Designing a nanobody against a putative Se/S carrier protein-like domain

A glutamate projects from a helix of our target, a putative Se/S carrier protein-like domain-containing protein from Clostridiaceae, with a glutamine and a lysine one turn away. Every structure and binding outcome here is a computational estimate, and none has been measured.

The target sequence is MSQQGFYVVVFDSTHHAISAEKQLKKEKIAFNVIPTPREITASCGLSIKFNAEVLGTVQKVVEQENIAVKGVYIIEKLHDRKRVTQVS

The starting nanobody is QVQLVESGGGLVQAGGSLRLSCAASGFTFPPTYAYWYRQAPGKEREWVAAISFMTGRTRYADSVKGRFTISRDNAKNTVYLQMNSLKPEDTAVYYCNVMVDTPYLRALQYWGQGTQVTVSA

Backbone model:
């Protein structure tokens, strides 16, 4: 089953979210800063949305820059509901 | 080409321990991360643990933090999950997943076949 969805990386603090945005801009990949989805309990209200194609790059950047990540989630539309799944 | 083979599952009493192994072979590009996931009957697959091949940094799901330890042996090309203080809620099929960096910006992920862990009360 192929499904449409996107990834969100959620941070421990606004400082880490801002650092991630800055570093990811250097990678020239597609992403957006969004409000953290309500389904995800987090201390930071900002998250970064991206597609599966760049998941590896996002994970490398946050690790190499020692950016504290709360988690990485996939958000999927399934029929008439939204599913939020932590994937790391 | 790429093969991931999990082993070490079985039946264990609550409070017991198991060590899962994920033997990896056939990579054309270097692995960057390994993960363990699990799926209980009737539930969605959930992430359990991650380890970076670049730094050795580990991360854990809240439900297993302090009880499980992910590690690796680069000489054997093997990833481990040491599971201590097991609970009936840990009963699931456990899957190994390895992420590989490619020159095309797109990481590839490979999955093993899974190994059953059953924790009896």
């Amino acid at each position: 089953m192929s499904q449409q969805g996107f990834y969100v990386v959620v941070f421990d603090s606004t400082h880490h979210a801002i650092s991630a945005e800055k570093q990811l801009k250097k990678e020239k990949i597609a992403f957006n800063v969004i409000p953290t989805p309500r389904e995800i309990t987090a201390s930071c209200g900002l998250s970064i949305k991206f597609n599966a194609e760049v998941l590896g790059t996002v994970q490398k950047v946050v690790e190499q820059e020692n950016i504290a990540v709360k988690g990485v989630y996939i958000i999927e539309k399934l029929h008439d509901r939204k599913r939020v799944t932590q994937v790391s | 080409q790429v093969q991931l083979v999990e082993s070490g599952g079985g039946l264990v009493q609550a409070g017991g321990s198991l060590r899962l192994s994920c033997a990896a072979s056939g990579f054309t590009f270097p692995p960057t991360y390994a993960y363990w996931y699990r799926q209980a009957p009737g539930k969605e697959r959930e992430w359990v643990a991650a380890i970076s091949f670049m730094t050795g940094r580990t991360r854990y799901a809240d439900s297993v933090k302090g009880r499980f330890t992910i590690s690796r042996d680069n000489a054997k090309n093997t990833v481990y999950l040491q599971m201590n203080s097991l609970k009936p809620e840990d009963t699931a099929v456990y899957y190994c997943n390895v992420m590989v960096d490619t020159p095309y910006l797109r990481a590839l992920q490979y999955w093993g076949q899974g190994t059953q862990v059953t924790v009896s009360a």

Residues are numbered sequentially along each chain, without an antibody numbering scheme. The glutamate is the target's Glu63, and binder residues Tyr33, Ser52 and Thr55 hydrogen-bond to it. The nanobody's framework lies against the target's final strand. Each design carries substitutions in the parent, the best nanobody so far, and is compared with it.

What happens with Thr55Asn+Tyr104Arg? The design is inferior by the score. In CDR2, Thr55 both hydrogen-bonds to and rests against the target's Glu63, while Tyr104 in CDR3 has no stable contact. Asparagine may fit the glutamate less well, but no reliable binding pose emerges, and neither substitution can be blamed alone.

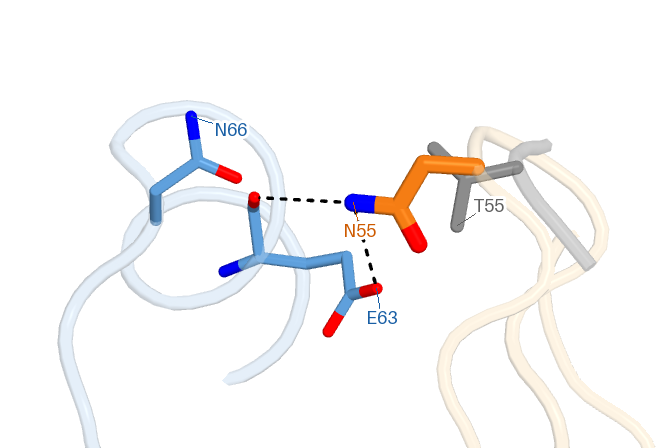
Thr55Asn is shown near Glu63 and Asn66, with the old side chain gray, the new one orange and target residues blue. Only one of the repeated predictions is pictured each time, with dashes for its possible hydrogen bonds; a bond that most other predictions lack is treated as absent in the text.

How does Asp101Phe+Leu105His fare in CDR3? By the score it is inferior, and its placement is uncertain. Asp101 forms a salt bridge with the target's Lys60, which phenylalanine cannot do. Leu105 only grazes the target's Glu53 and Thr57, so the missing charge is a plausible, though unproven, cause.

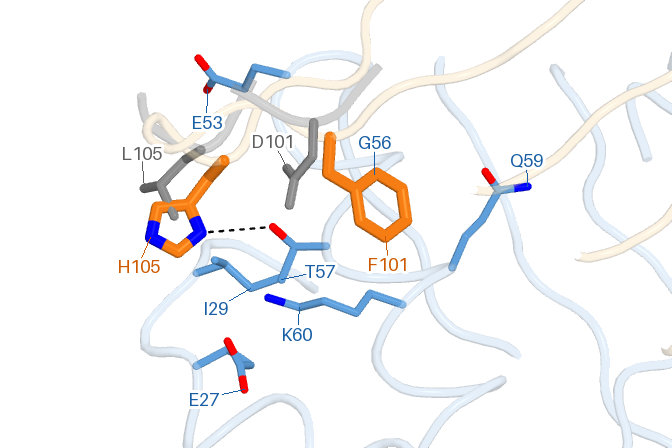
Asp101Phe+Leu105His is shown with target residues including Glu53, Thr57 and Lys60.

And Met99Phe+Asp101Gly? This design is far inferior, with no dependable pose. A rigid ring replaces the flexible CDR3 methionine lying against the target's Leu55 and Gln59. Glycine removes the charge facing Lys60 and may loosen the loop as well.

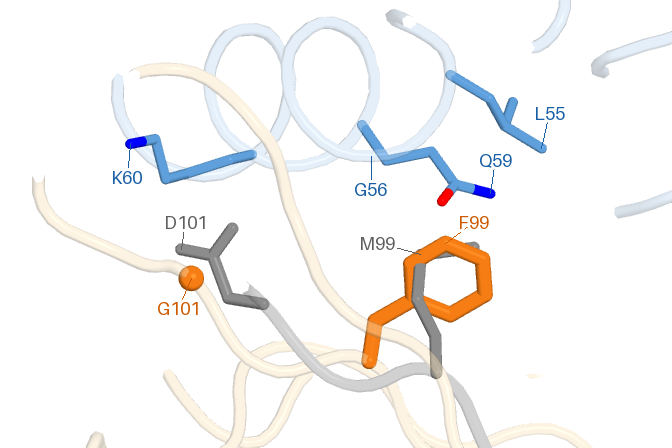
Met99Phe+Asp101Gly is shown beside target Leu55, Gly56, Gln59 and Lys60.

What does Met99Gln+Leu105Asp do? It is superior by the score and becomes the parent. Gln99 trades methionine's packing for a hydrogen bond to the target's Gln59, a natural pairing of two amides. Asp105 only brushes the target's Glu53 and Val54, and the binder's Glu44 stops packing against target Arg83. The new bond may explain the gain, although the substitutions are not tested separately.

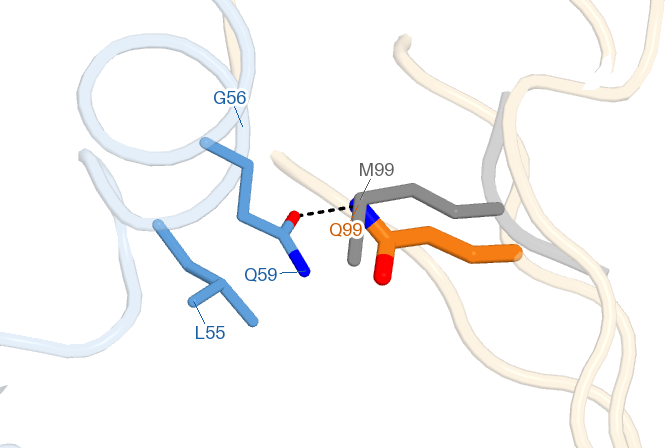
Met99Gln is shown with target Leu55, Gly56 and Gln59.

What about Ser52Pro on its own? The score rates it far inferior. This CDR2 serine hydrogen-bonds to the target's Glu63, whereas proline has no hydrogen to donate and constrains the backbone. Either effect could explain why the nanobody no longer finds a convincing position.

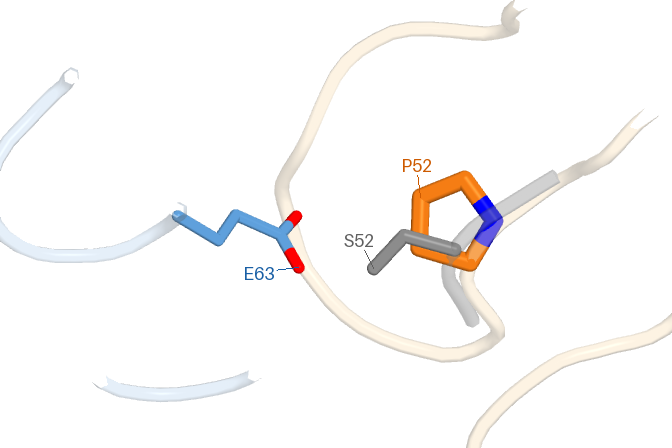
Ser52Pro is laid onto the parent's pose beside target Glu63.

Where does Arg57Gln+Asp105Thr take us? To a superior design, which we carry forward. In CDR2, Arg57 hydrogen-bonds to the target's Asn66 and the backbone of Glu63, while Gln57 merely leans on Glu63. In CDR3, Thr105 gains a hydrogen bond to the backbone of target Glu53. A neutral hydroxyl may suit that acidic neighborhood, but the gain belongs to the pair.

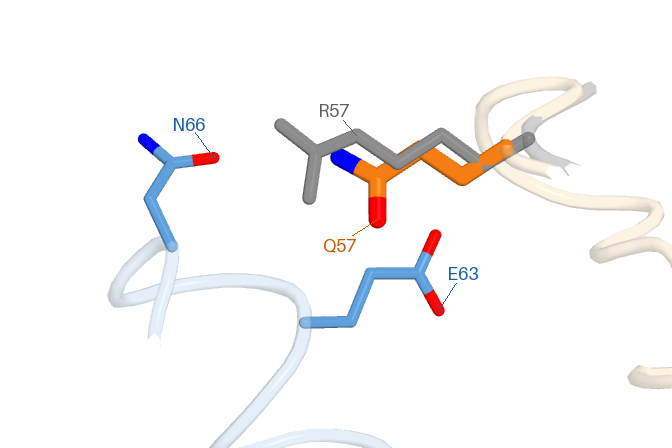
Arg57Gln is shown near target Glu63 and Asn66.

What follows from Asp101Asn? The design is far inferior by the score and has no trustworthy pose. Asparagine keeps nearly the shape of aspartate but lacks its charge, which suggests that the salt bridge to the target's Lys60 matters greatly.

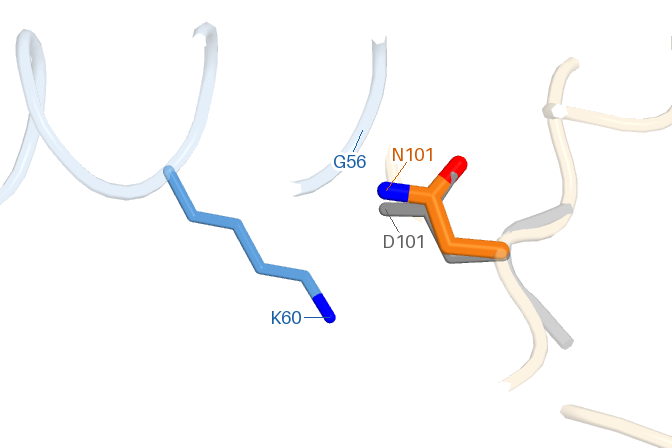
Asp101Asn is laid onto the parent's pose near target Gly56 and Lys60.

How does Met54Ile+Asp101Asn compare with the parent? It is inferior. Asn101 rests against the target's Gly56 with no salt bridge. In CDR2, Ile54 gives up methionine's contact with Lys60 and just skims Glu63. The binder's Arg59 gains a hydrogen bond to the backbone of target Val69, but Tyr33 loses its bond to the backbone of Gln59, and Tyr35 its packing on Ser88. Once more, a design without the charge at 101 falls behind.

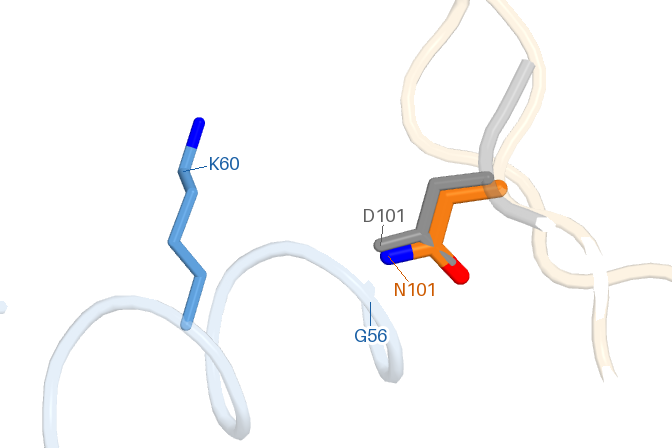
Asp101Asn is shown in this double variant with target Gly56 and Lys60.

Suppose we make Met54Arg+Thr55Lys? By the score, the result is far inferior. These CDR2 positions lie against the target's Lys60 and Glu63, respectively. Positive charge might seem to suit the glutamate, but two long cations could crowd the helix or repel the lysine. With no credible pose, we can only speculate.

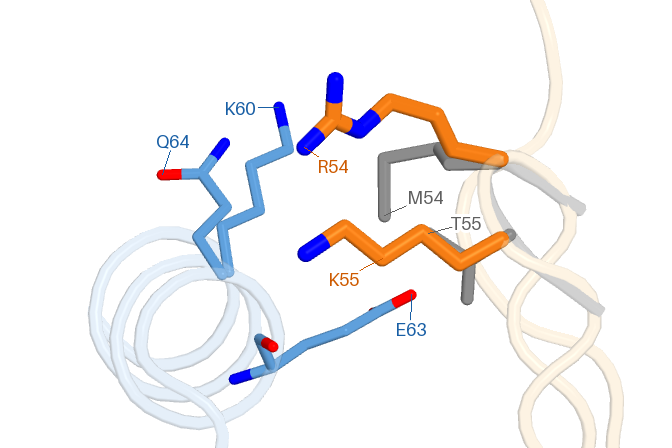
Met54Arg+Thr55Lys is laid onto the parent's pose near target Lys60, Glu63 and Gln64.

What comes of Tyr33Phe+Gln57Arg? This design is superior and takes over as parent. In CDR1, Phe33 lacks tyrosine's hydrogen bonds to the target's Glu63 and the backbone of Gln59, but packs against both residues. The restored Arg57 forms a salt bridge with Glu63, bonds to its backbone, and both bonds to and touches Asn66. Ser52 and Met54 also settle against Glu63, and Met54 against Gln64, while the binder's Arg59 loses its bond to the backbone of target Lys70. Removing the hydroxyl may free the glutamate for arginine, though neither substitution is isolated.

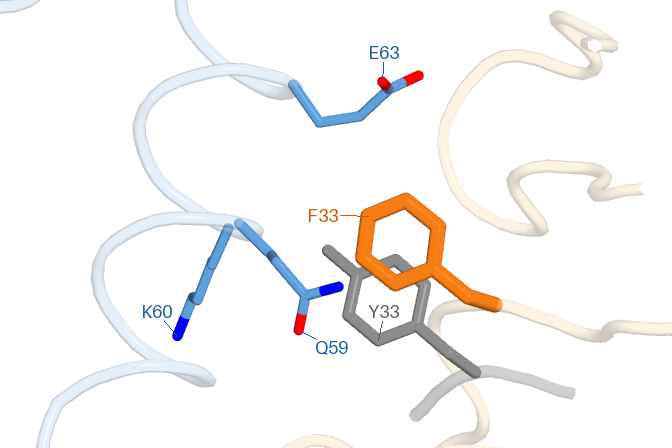
Tyr33Phe is shown with target Gln59, Lys60 and Glu63.

What is the effect of Thr105Asp? The score finds it about equal, so the parent stays. Thr105 bonds to the backbone of the target's Glu53, packs against Val54 and Thr57, and makes backbone bonds with Gly56 and Thr57. Asp105 keeps no stable contact, and Arg57 stops packing on Asn66. The contacts do not explain why so little changes, which cautions us against crediting threonine alone for the earlier gain.

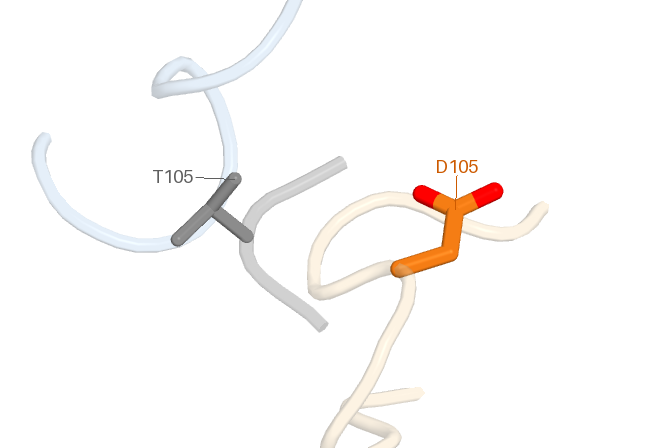
Thr105Asp is shown with the old binder laid onto the new pose and no target residue near enough to draw.

How about Met54Thr+Arg106Met? It proves far inferior, and its pose is unresolved. Threonine offers less nonpolar surface where Met54 covers the target's Lys60, Glu63 and Gln64. In CDR3, Arg106 lies against target Glu53 and shares a backbone hydrogen bond with it, and methionine removes the positive charge beside that acid. Either loss could contribute.

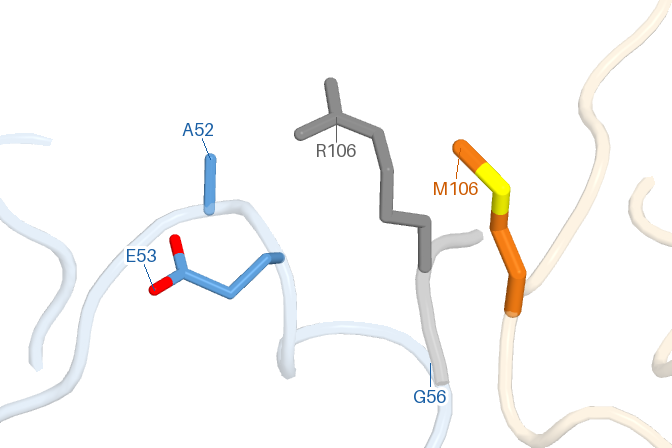
Arg106Met is shown near target Ala52, Glu53 and Gly56.

What does Tyr35Thr bring? A design far inferior by the score, which cannot be placed with confidence. This CDR1 tyrosine spans two parts of the target, hydrogen-bonding to Gln59 on the helix and packing against Ser88 on the strand. Threonine keeps a hydroxyl but is probably too short to do both.

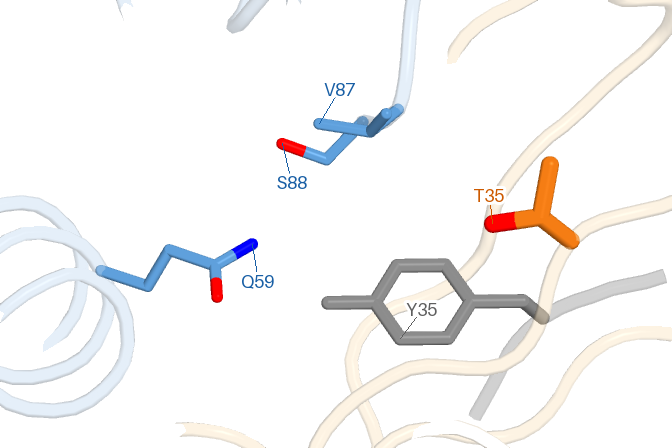
Tyr35Thr is shown with target Gln59, Val87 and Ser88.

And Tyr35Gly+Thr105Lys? This too is far inferior, without a settled pose. Glycine removes the side chain bridging the target's Gln59 and Ser88, while lysine puts a long cation where threonine meets Glu53, Val54 and Thr57. Since shortening Tyr35 is costly on its own, glycine could account for the result.

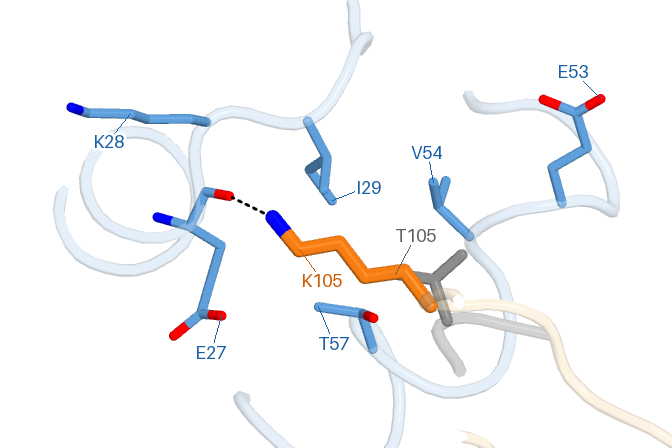
Thr105Lys is shown with target residues including Glu53, Val54 and Thr57.

What happens with Arg57Phe+Arg106Lys? The score places it far below the parent, and no firm pose appears. Phenylalanine cannot reproduce arginine's polar bonds to the target's Glu63 and Asn66. Lysine keeps the charge beside Glu53 and looks the milder substitution, but we cannot separate the two.

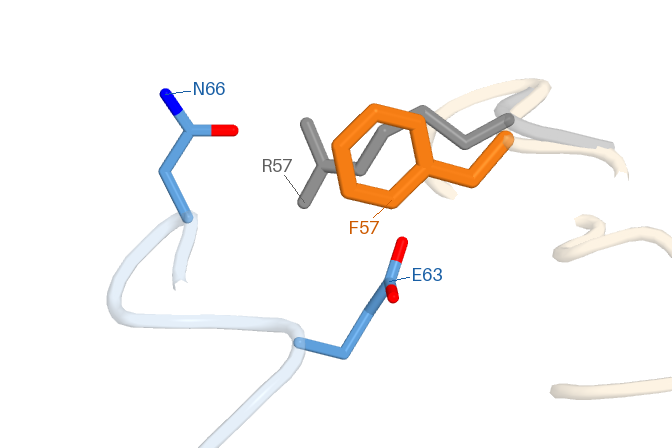
Arg57Phe is laid onto the parent's pose near target Glu63 and Asn66.

How does Arg57His fare alone? It is inferior by the score. Histidine touches the target's Glu63 but loses the salt bridge and the hydrogen bonds, including the one to Asn66. Met54 also loses contact with target Gln64, and Thr105 its backbone bond with Thr57. In this parent, arginine's reach and charge appear to help.

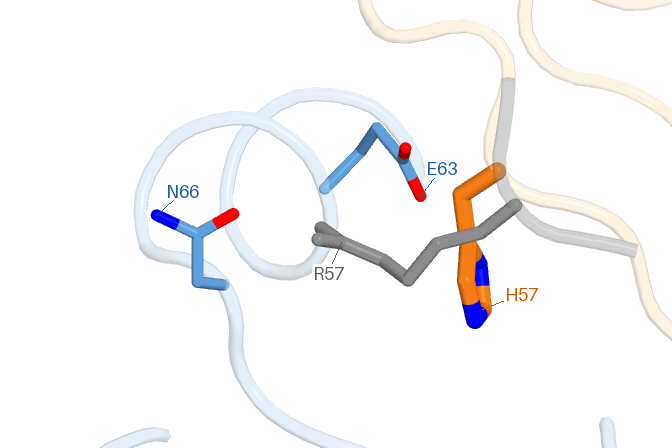
Arg57His is shown with target Glu63 and Asn66.

And Met54Ile alone? It is superior by the score and becomes the parent. Ile54 keeps methionine's packing against the target's Glu63 and Gln64 but leaves Lys60. No new contact explains the gain, though a branched, less flexible side chain may steady CDR2. Unlike the earlier design with Ile54, this one retains Asp101.

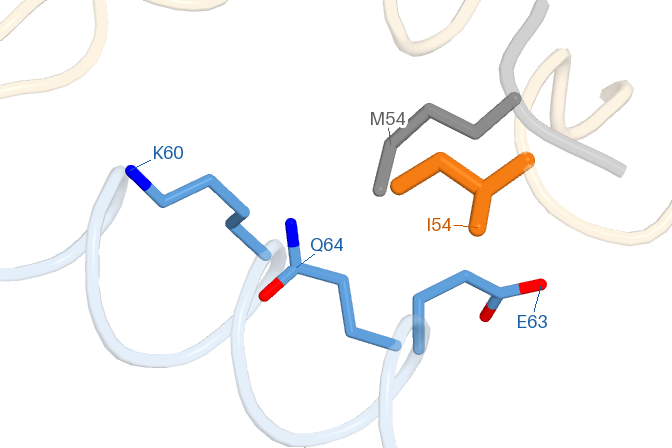
Met54Ile is shown near target Lys60, Glu63 and Gln64.

That design is the best overall, far superior to the start by the score, with a confidently predicted interface. It carries Tyr33Phe+Met54Ile+Met99Gln+Leu105Thr, with Arg57 back in place.

Its sequence is QVQLVESGGGLVQAGGSLRLSCAASGFTFPPTFAYWYRQAPGKEREWVAAISFITGRTRYADSVKGRFTISRDNAKNTVYLQMNSLKPEDTAVYYCNVQVDTPYTRALQYWGQGTQVTVSA

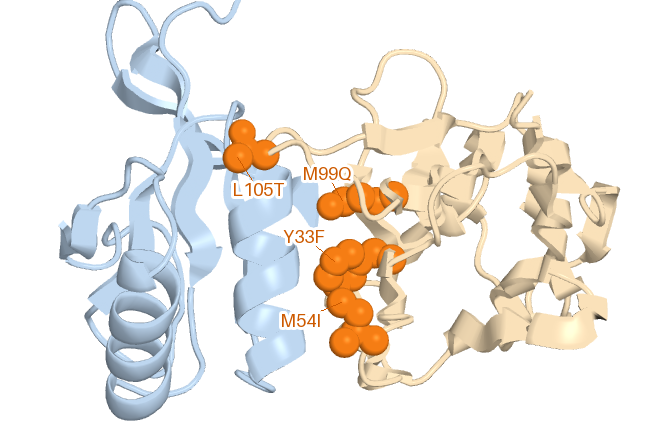
The final complex shows the target in pale blue, the binder in pale orange and side chains that differ from the start as orange spheres.

So what does this target want from a binder? Around its Glu63, the predictions favor small hydroxyl side chains at binder positions 52 and 55, arginine at 57, and nonpolar packing from Phe33 and Ile54. Its Lys60 calls for a negative charge at 101. Its Gln59 takes hydrogen bonds from Gln99 and from Tyr35, which also reaches Ser88. Arg106 lies against target Glu53, while position 105 accepts threonine or aspartate about equally. The framework, never varied here, holds the target's strand, with Tyr37 bonding to the backbone of Val87, Trp47 covering Gln86 to Ser88, and Glu44 pairing with Arg83.

The predictions disfavor neutralizing Asp101, shortening Tyr35, putting proline at 52, replacing Arg57 with a ring, and placing long cations at both 54 and 55.